How does an antibody grip a small greasy patch surrounded by charges of both signs? That is the problem posed by this largely helical site on a bacteriocin immunity protein. Nonpolar side chains gain from being covered, but a charged group that loses its water needs a partner in return.

The target sequence is: MKYPKLEGVGTHLNINPKDNDFMIKVRELVNNDPELLGNNDIMKFVKLAWFRASEDEPVQEIAKELDDELSGYLVKTDFKVPAGVTKLQETLKSYY

The starting antibody Fv is: VH: QVQLVQSGAEVKKPGASVKVSCKASGYTFTDYDIHWVRQAPGQGLEWMGRIRPDDGDTKYAPRLQDRVTMTRDTSTSTVYMELSSLRSEDTAVYYCARFGDYRYPSIDVWGQGTTVTVSS VL: DVVMTQSPLSLPVTLGQPASISCKSSQSLLHNNGSSFLNWFQQRPGQSPRRLIYKDDSRDSGVPDRFSGSGSGTDFTLKISRVEAEDVGVYYCMQIRYSPYTFGQGTRLEIK

A model of the two together, with the target as the first chain:
């Protein structure tokens, strides 16, 4: 019997990250939150931020822009988002 | 350059309807919500509602929801606001306004305004 | 509906002096993410409104740094450190935390 699940990039941050505190904390938070992983819009934002960090872009800029994007997502969804969004935003604010 | 260009001034009698157009240019029309805000003479601003051009989803202020309808035509990048059963207190300048992308969650660009006068 | 109350409603200011505009909400706008989603707009005479501040304290592109927003929850302030002639107009706060979105009544800034 085969479980239907997504493999690779689309559902998890499984790329071998650099030893970067930001990338490690974001991966752990997201990969342990099924509601974040299941939200295609949030994961699109997170994957872009993850990729930018893997390319050594400044973490302060990445964190600020992701936090702003999540805030915009809150407004556009009438604040109806997974609880993990707030936790992710709290983590992001520690980097900028 | 991002622009919202509105249709011209209208004079209406009580009980009639008005339909104001708002044509967008300079950006991807379906990526941004359009809000409508009105301003009665010498008064402040009142939010009327918004439309999502992507899927046509709408949300209206409860005070107006029985009388207001917002629609869009993606082929012409145009949004419409129709207000029915007009009263003299509906006399106002009507603005369409673009809501910014995710990083800038607020109205960022306003149309020039459309004056609607309701008088007998 | 959330009621937004501005003070003062009329603000005469000497050119070059600071100005401060208060905006208070009838209920807390604070979200668990630490933001209150309060915006500020400027409407110059005969013009459409223009965004100044979004998300409480973020200055829009092209807005001079003499404008600053502050506050959280129920109490918000727009400050102009040195008023210039071009600052004449009506200033509105707007909350987008709760539907329907609501504006303050406006503060008319004039040079005295």
């Amino acid at each position: 019997m085969k479980y239907p699940k997504l493999e690779g990039v689309g559902t998890h941050l499984n790329i071998n990250p650099k030893d970067n505190d930001f990338m490690i904390k974001v991966r752990e938070l997201v990969n342990n939150d099924p509601e974040l992983l299941g939200n295609n819009d949030i994961m699109k934002f997170v994957k872009l931020a993850w990729f930018r960090a893997s390319e050594d872009e400044p973490v302060q800029e990445i964190a600020k822009e992701l936090d702003d994007e999540l805030s915009g997502y809150l407004v556009k969804t009438d604040f109806k988002v997974p609880a993990g969004v707030t936790k992710l935003q709290e983590t992001l604010k520690s980097y900028y | 350059q991002v622009q919202l260009v509105q249709s011209g001034a209208e004079v209406k009698k009580p009980g009639a309807s008005v339909k104001v157009s708002c044509k967008a240019s300079g950006y991807t029309f379906t990526d941004y919500d359009i809000h409508w805000v009105r301003q009665a003479p010498g008064q402040g601003l009142e939010w009327m509602g918004r439309i999502r051009p992507d899927d046509g989803d709408t949300k209206y202020a409860p005070r107006l929801q029985d009388r207001v309808t917002m629609t869009r035509d993606t082929s012409t990048s145009t949004v419409y606001m129709e207000l029915s059963s007009l009263r003299s207190e509906d006399t106002a300048v009507y603005y369409c306004a673009r809501f910014g992308d995710y990083r800038y969650p607020s109205i960022d660009v306003w149309g020039q305004g459309t004056t609607v006068t309701v008088s007998s | 509906d959330v009621v937004m109350t501005q003070s003062p409603l009329s603000l005469p200011v000497t050119l070059g002096q600071p100005a401060s505009i208060s905006c208070k909400s009838s209920q807390s706008l604070l979200h668990n993410n630490g933001s209150s989603f309060l915006n500020w707009f400027q409407q110059r005479p005969g013009q459409s409104p223009r965004r100044l501040i979004y998300k409480d304290d973020s200055r829009d592109s092209g807005v001079p740094d003499r404008f600053s927003g502050s506050g959280s929850g129920t109490d918000f302030t727009l400050k102009i450190s040195r008023v210039e002639a071009e600052d004449v107009g009506v200033y509105y706060c707007m909350q987008i935390r709760y539907s329907p979105y609501t504006f303050g009544q406006g503060t008319r800034l004039e040079i005295k």

Nothing here is measured: the structures and all effects on binding are computed predictions. Numbering runs sequentially along each chain. Antibody residues are marked heavy or light, and the rest belong to the target. Each mutant is compared with its parent, the best design so far.

Does H to Y at light position 31 raise, lower or preserve binding?

Prediction: It preserves it, and the parent stays. Histidine and tyrosine both lie against target L74 and F79, so either ring seems able to cover this patch.

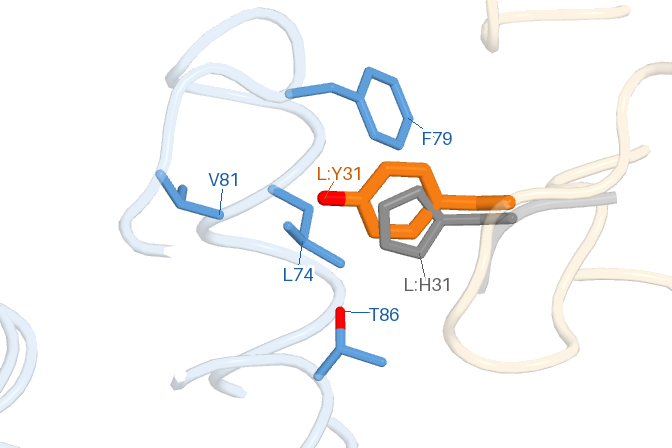
Light H to Y at position 31, with the old side chain gray, the new one orange, and target L74, F79, V81 and T86 blue. These views use one predicted model apiece and draw its polar contacts as dashes; only those that persist from model to model count as bonds in the text.

Suppose a colleague expects poorer binding from F to W at light position 37 with R to G at light position 97. Do you agree?

Prediction: Binding is far poorer. In the parent, light F37 rests on target S71, V75 and F79, and light R97 also leans on F79. The mutant cannot be placed reliably on the target. Crowding by tryptophan and loss of the arginine side chain are both plausible causes.

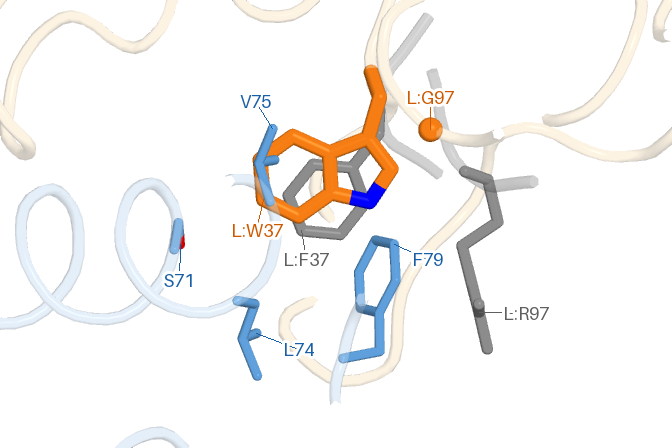
Light F to W at 37 and R to G at 97, with target S71, L74, V75 and F79.

Would F to Y at light position 37, with Y to I at light position 101, leave the target more firmly bound?

Prediction: No, about as firmly, so neither is kept. Light Y37 retains the phenylalanine's packing and adds a hydrogen bond to the backbone of target S71. Light Y101 only grazes V75, and isoleucine makes no lasting contact. The effects may be small, or may cancel.

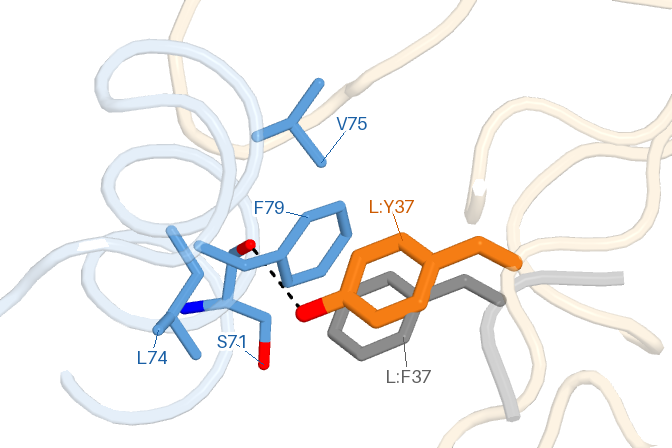
Light F to Y at 37, with target S71, L74, V75 and F79.

Does R to D at heavy position 52, with N to S at light position 33, tend to improve or spoil binding?

Prediction: It tends to improve it, and this mutant becomes the parent. Heavy R52 hydrogen-bonds to the backbone of target K76, whereas aspartate forms a salt bridge with that lysine's side chain. Light S33 gives up the asparagine's hydrogen bond to Q89 and only brushes the surface, while light K55 gains packing on S71. The new charge pair is an attractive explanation, though the replacements are not separated here.

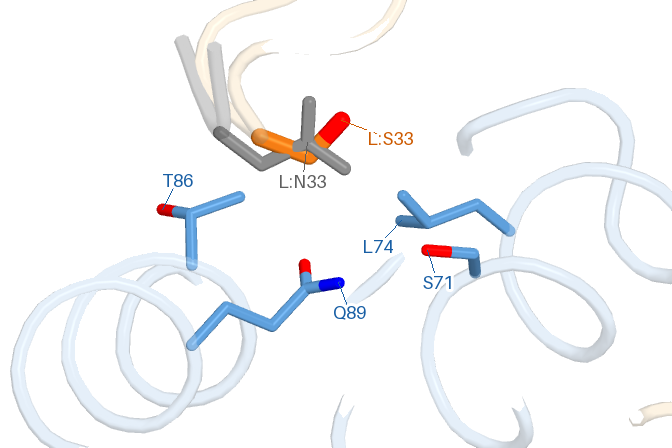
Light N to S at 33, with target S71, L74, T86 and Q89.

Does the mutant with P to F at heavy position 105 bind less well than its parent?

Prediction: No, it binds better and is carried forward. Proline sits on target G72 and V75, but phenylalanine reaches E65. Heavy D33 now meets K76, and heavy Y102 trades F45 and E69 for D68. Less favorably, heavy F99 leaves V75 and the positive heavy R50 nears K76. The benefit may come from this wider rearrangement as much as from the ring.

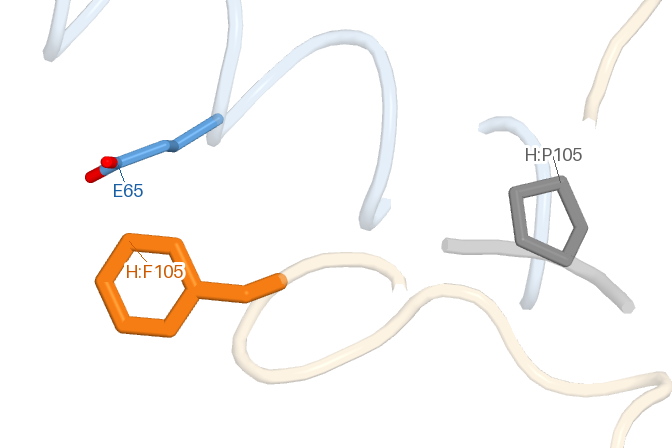
Heavy P to F at 105, with target E65 and the old binder laid onto the new pose.

Take R to S at heavy position 103, S to G at light position 58 and I to M at light position 96. Is a colleague justified in expecting weaker binding?

Prediction: Yes, it is far weaker. In the parent, heavy R103 lies against target E69, light S58 hydrogen-bonds to K64, and light I96 covers V75. No dependable bound structure emerges for the mutant, so we cannot tell which change matters most.

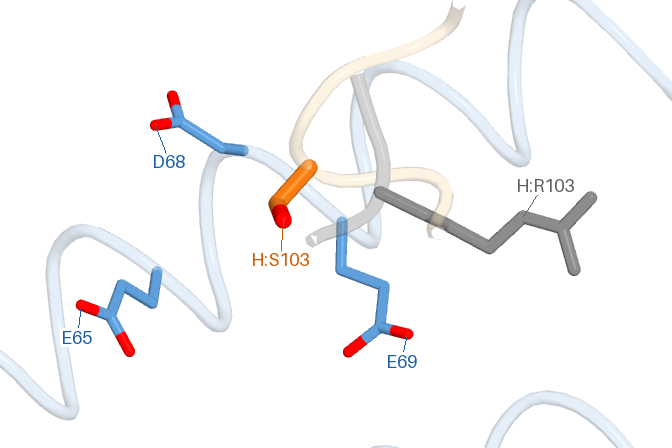
Heavy R to S at 103, with target E65, D68 and E69.

Is the target held more firmly after D to K at heavy position 52?

Prediction: No, less firmly. The salt bridge to target K76 disappears, the antibody shifts, and heavy D33 also loses its packing on K76. Lysine offers a positive charge to another positive charge, which supports the idea that an acid belongs here.

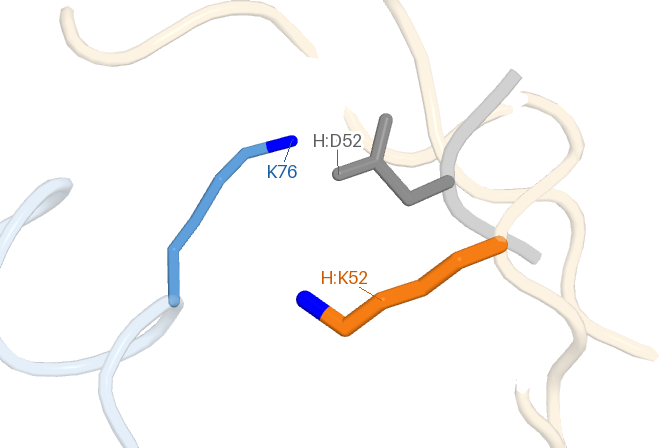
Heavy D to K at 52, with target K76.

Should we expect F to V at light position 37 to improve binding or spoil it?

Prediction: It spoils it badly. In this parent the ring spans target S71, L74, V75 and F79, while valine scarcely reaches V75 and F79, and the antibody changes position. Both side chains are nonpolar, so reach and shape appear to matter.

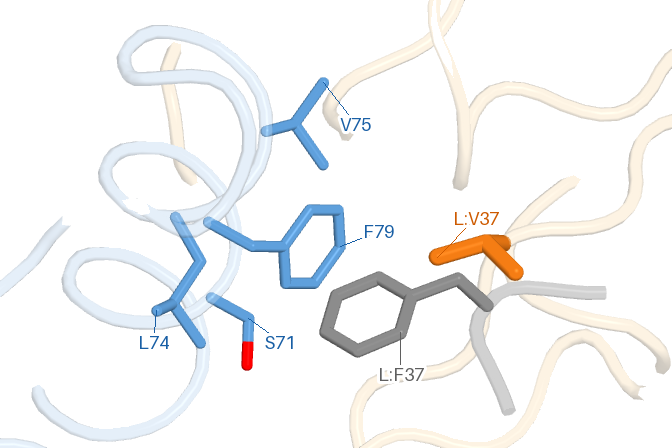
Light F to V at 37, with target S71, L74, V75 and F79.

Now combine Y to G at heavy position 102, L to V at light position 29 and N to P at light position 32. Does this mutant bind less well?

Prediction: Yes, less well. Heavy Y102 rests against target D68 and S71, where glycine leaves only faint contact nearby. Light position 32 skims the target before and after, and light position 29 has no steady contact either way. Light S33 gains packing on Q89 and light S35 a hydrogen bond to K93, so the contacts do not single out a cause.

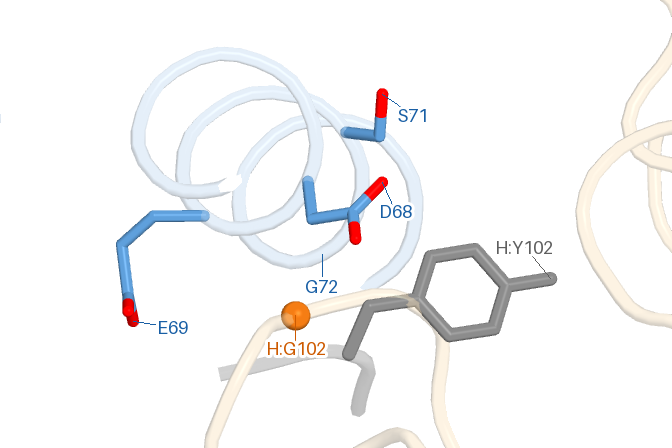
Heavy Y to G at 102, with target D68, E69, S71 and G72.

In the light chain, take H to F at position 31, S to A at position 33 and I to L at position 96. Is binding raised, lowered or preserved?

Prediction: It is lowered. Light F31 still covers target L74 and F79, and light L96 still covers V75, but light A33 loses the serine's glancing contacts. The antibody shifts, drawing heavy Y102 off D68 and S71, and light K55 off S71. Conservative replacements can apparently add up to a poorer fit.

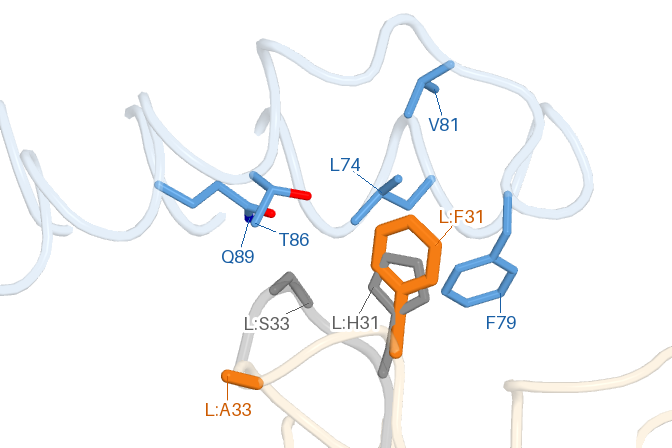
Light H to F at 31 and S to A at 33, with target L74, F79, V81, T86 and Q89.

Someone suggests that D to W at heavy position 52 weakens binding. What is your view?

Prediction: It does weaken it. Tryptophan finds target K2 to lean on but forfeits the salt bridge to K76. Extra bulk seems a poor substitute for the matching charge.

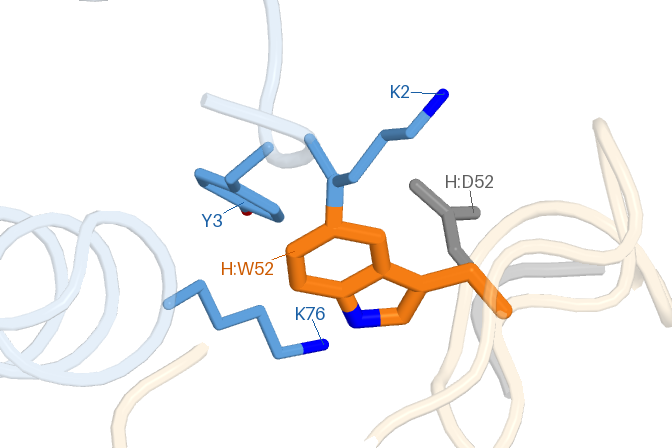
Heavy D to W at 52, with target K2, Y3 and K76.

Do Y to G at heavy position 102, H to Y at light position 31 and N to P at light position 32 together give a firmer hold?

Prediction: Yes, firmer, and this is the new parent. Light Y31 keeps the packing on target L74 and F79, while heavy G102 and light P32 hardly touch the target. The gains lie next door: heavy R103 forms a salt bridge with E69, and light S33 packs against Q89 and hydrogen-bonds to it. Glycine and proline may reshape their loops to position these neighbors. Yet the same pair fares worse alongside light V29, and light Y31 alone is neutral in the starting design, so the credit belongs to the combination.

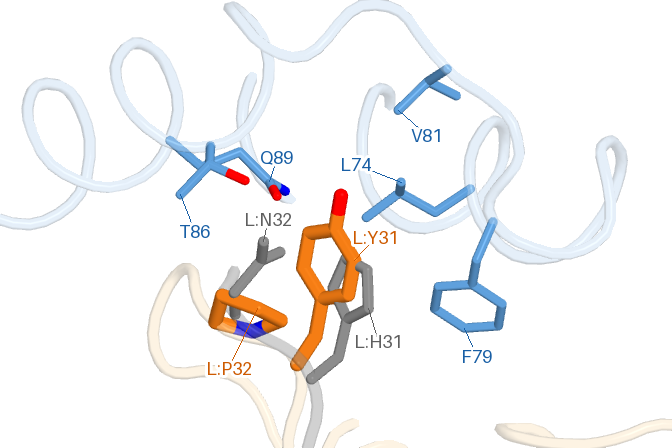
Light H to Y at 31 and N to P at 32, with target L74, F79, V81, T86 and Q89.

Does D to N at heavy position 101, with S to G at heavy position 106, help or harm binding?

Prediction: It seems to do neither, and the parent stays. The backbone hydrogen bond from heavy D101 to target G72 fades to a slight touch, and heavy position 106 makes no stable contact in either form. That bond may be dispensable here.

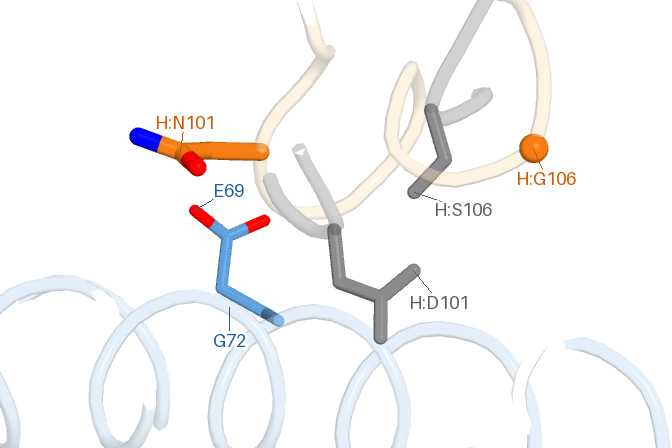
Heavy D to N at 101 and S to G at 106, with target E69 and G72 and the old binder laid onto the new pose.

With S to G at heavy position 106, S to D at light position 35 and S to T at light position 58, does the antibody bind less well?

Prediction: Yes, far less well. Light D35 turns a hydrogen bond to target K93 into a salt bridge, but also sits near the negative D67. Light T58 loses the hydrogen bond to K64, and light S33 its bond to Q89. Heavy G106 stays clear of the target, while heavy R103 switches its salt bridge from E69 to E65. Repulsion and lost hydrogen bonds may outweigh the new charge pair.

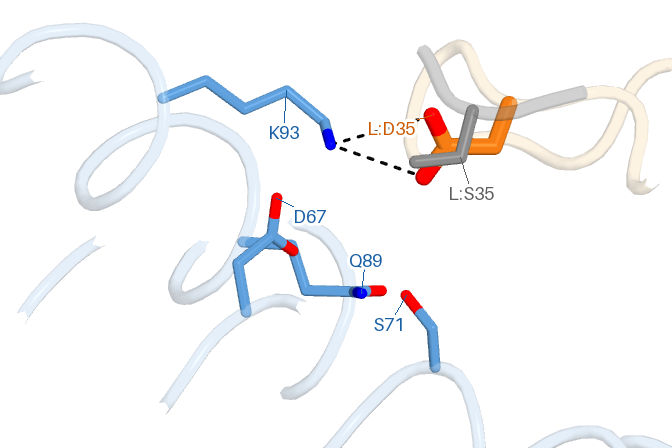
Light S to D at 35, with target D67, S71, Q89 and K93.

On its own, does S to T at light position 58 raise, lower or preserve binding?

Prediction: It lowers it. Threonine keeps a hydroxyl but loses the hydrogen bond to target K64, perhaps because its methyl group restricts how that hydroxyl points. The drop is smaller than in the previous mutant, suggesting additional harm from the other replacements there.

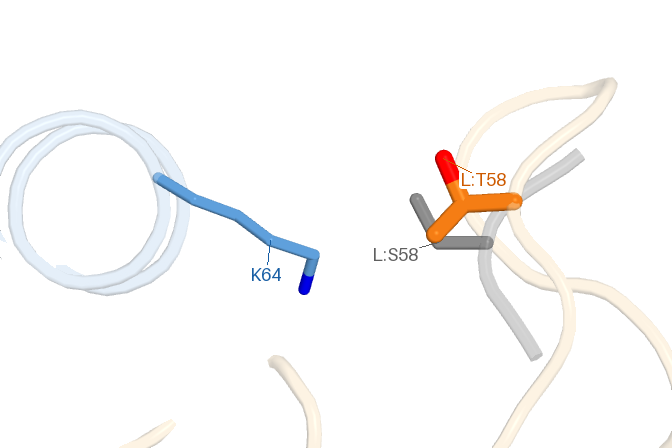
Light S to T at 58, with target K64.

Consider K to H at heavy position 59, S to E at light position 33 and Y to W at light position 54. Would you side with a colleague who expects poorer binding?

Prediction: Binding is much poorer. Heavy H59 loses the salt bridge to target D78, and light W54 loses the tyrosine's hydrogen bond and packing with D68. Light E33 pairs with K93 but no longer hydrogen-bonds to Q89. The antibody shifts, and although heavy R50 picks up D78, the new pairings apparently fail to compensate.

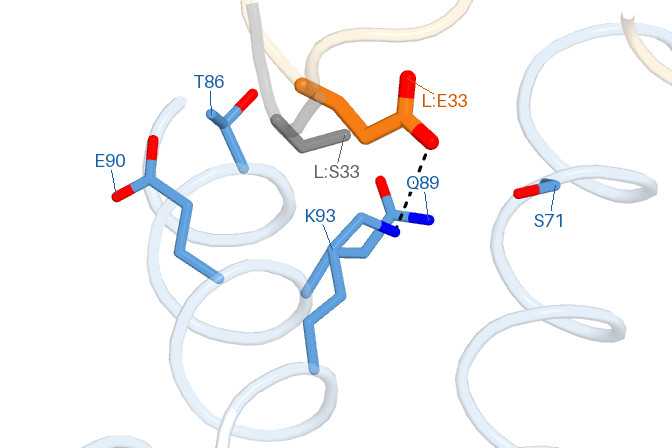
Light S to E at 33, with target S71, T86, Q89, E90 and K93.

Does S to F at light position 33 leave the target more firmly bound?

Prediction: No, less firmly. Serine fits against target T86 and Q89 and hydrogen-bonds to the latter. Phenylalanine lies on T86 and E90 and cannot supply that bond, which probably explains the loss.

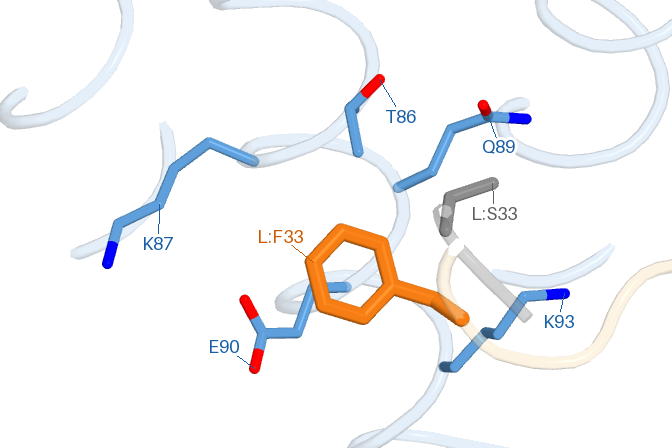
Light S to F at 33, with target T86, K87, Q89, E90 and K93.

The best design overall carries heavy D52, G102 and F105 with light Y31, P32 and S33, and is predicted to bind far better than the starting antibody.

Its sequence is: VH: QVQLVQSGAEVKKPGASVKVSCKASGYTFTDYDIHWVRQAPGQGLEWMGRIDPDDGDTKYAPRLQDRVTMTRDTSTSTVYMELSSLRSEDTAVYYCARFGDGRYFSIDVWGQGTTVTVSS VL: DVVMTQSPLSLPVTLGQPASISCKSSQSLLYPSGSSFLNWFQQRPGQSPRRLIYKDDSRDSGVPDRFSGSGSGTDFTLKISRVEAEDVGVYYCMQIRYSPYTFGQGTRLEIK

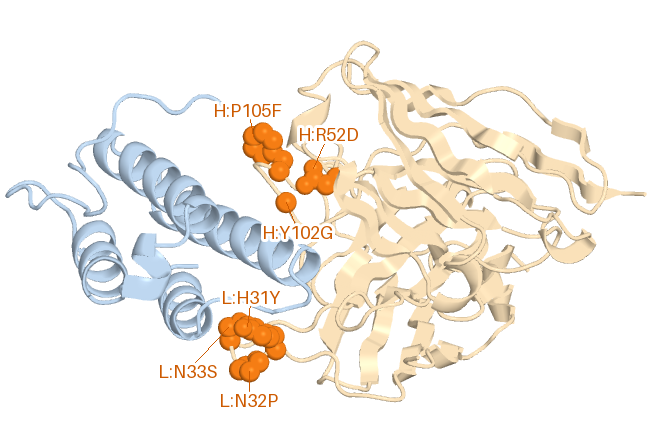
The whole final complex, with the target pale blue, the binder pale orange and side chains that differ from the start as orange spheres.

What, then, does this target want? Over its L74, V75 and F79, the predictions favor rings at light positions 31 and 37, with light I96 and R97 packing alongside. Light position 37 suits phenylalanine and appears to accept tyrosine. Around that patch they favor matched polar partners: an acid at heavy position 52 for K76, and small serines at light positions 33 and 58 for Q89 and K64. The modelled interface also pairs heavy K59 with D78, heavy R103 with E69, light S35 with K93, and light Y54 and K55 with D68, though none is tested alone. Heavy F105 is favored by itself, and heavy G102 and light P32 only in combination with light Y31.

The predictions argue against shrinking light F37 to valine, giving up the acid at heavy position 52, or enlarging the hydrogen-bonding serines. They also suggest caution with any new salt bridge that costs existing hydrogen bonds or brings like charges together.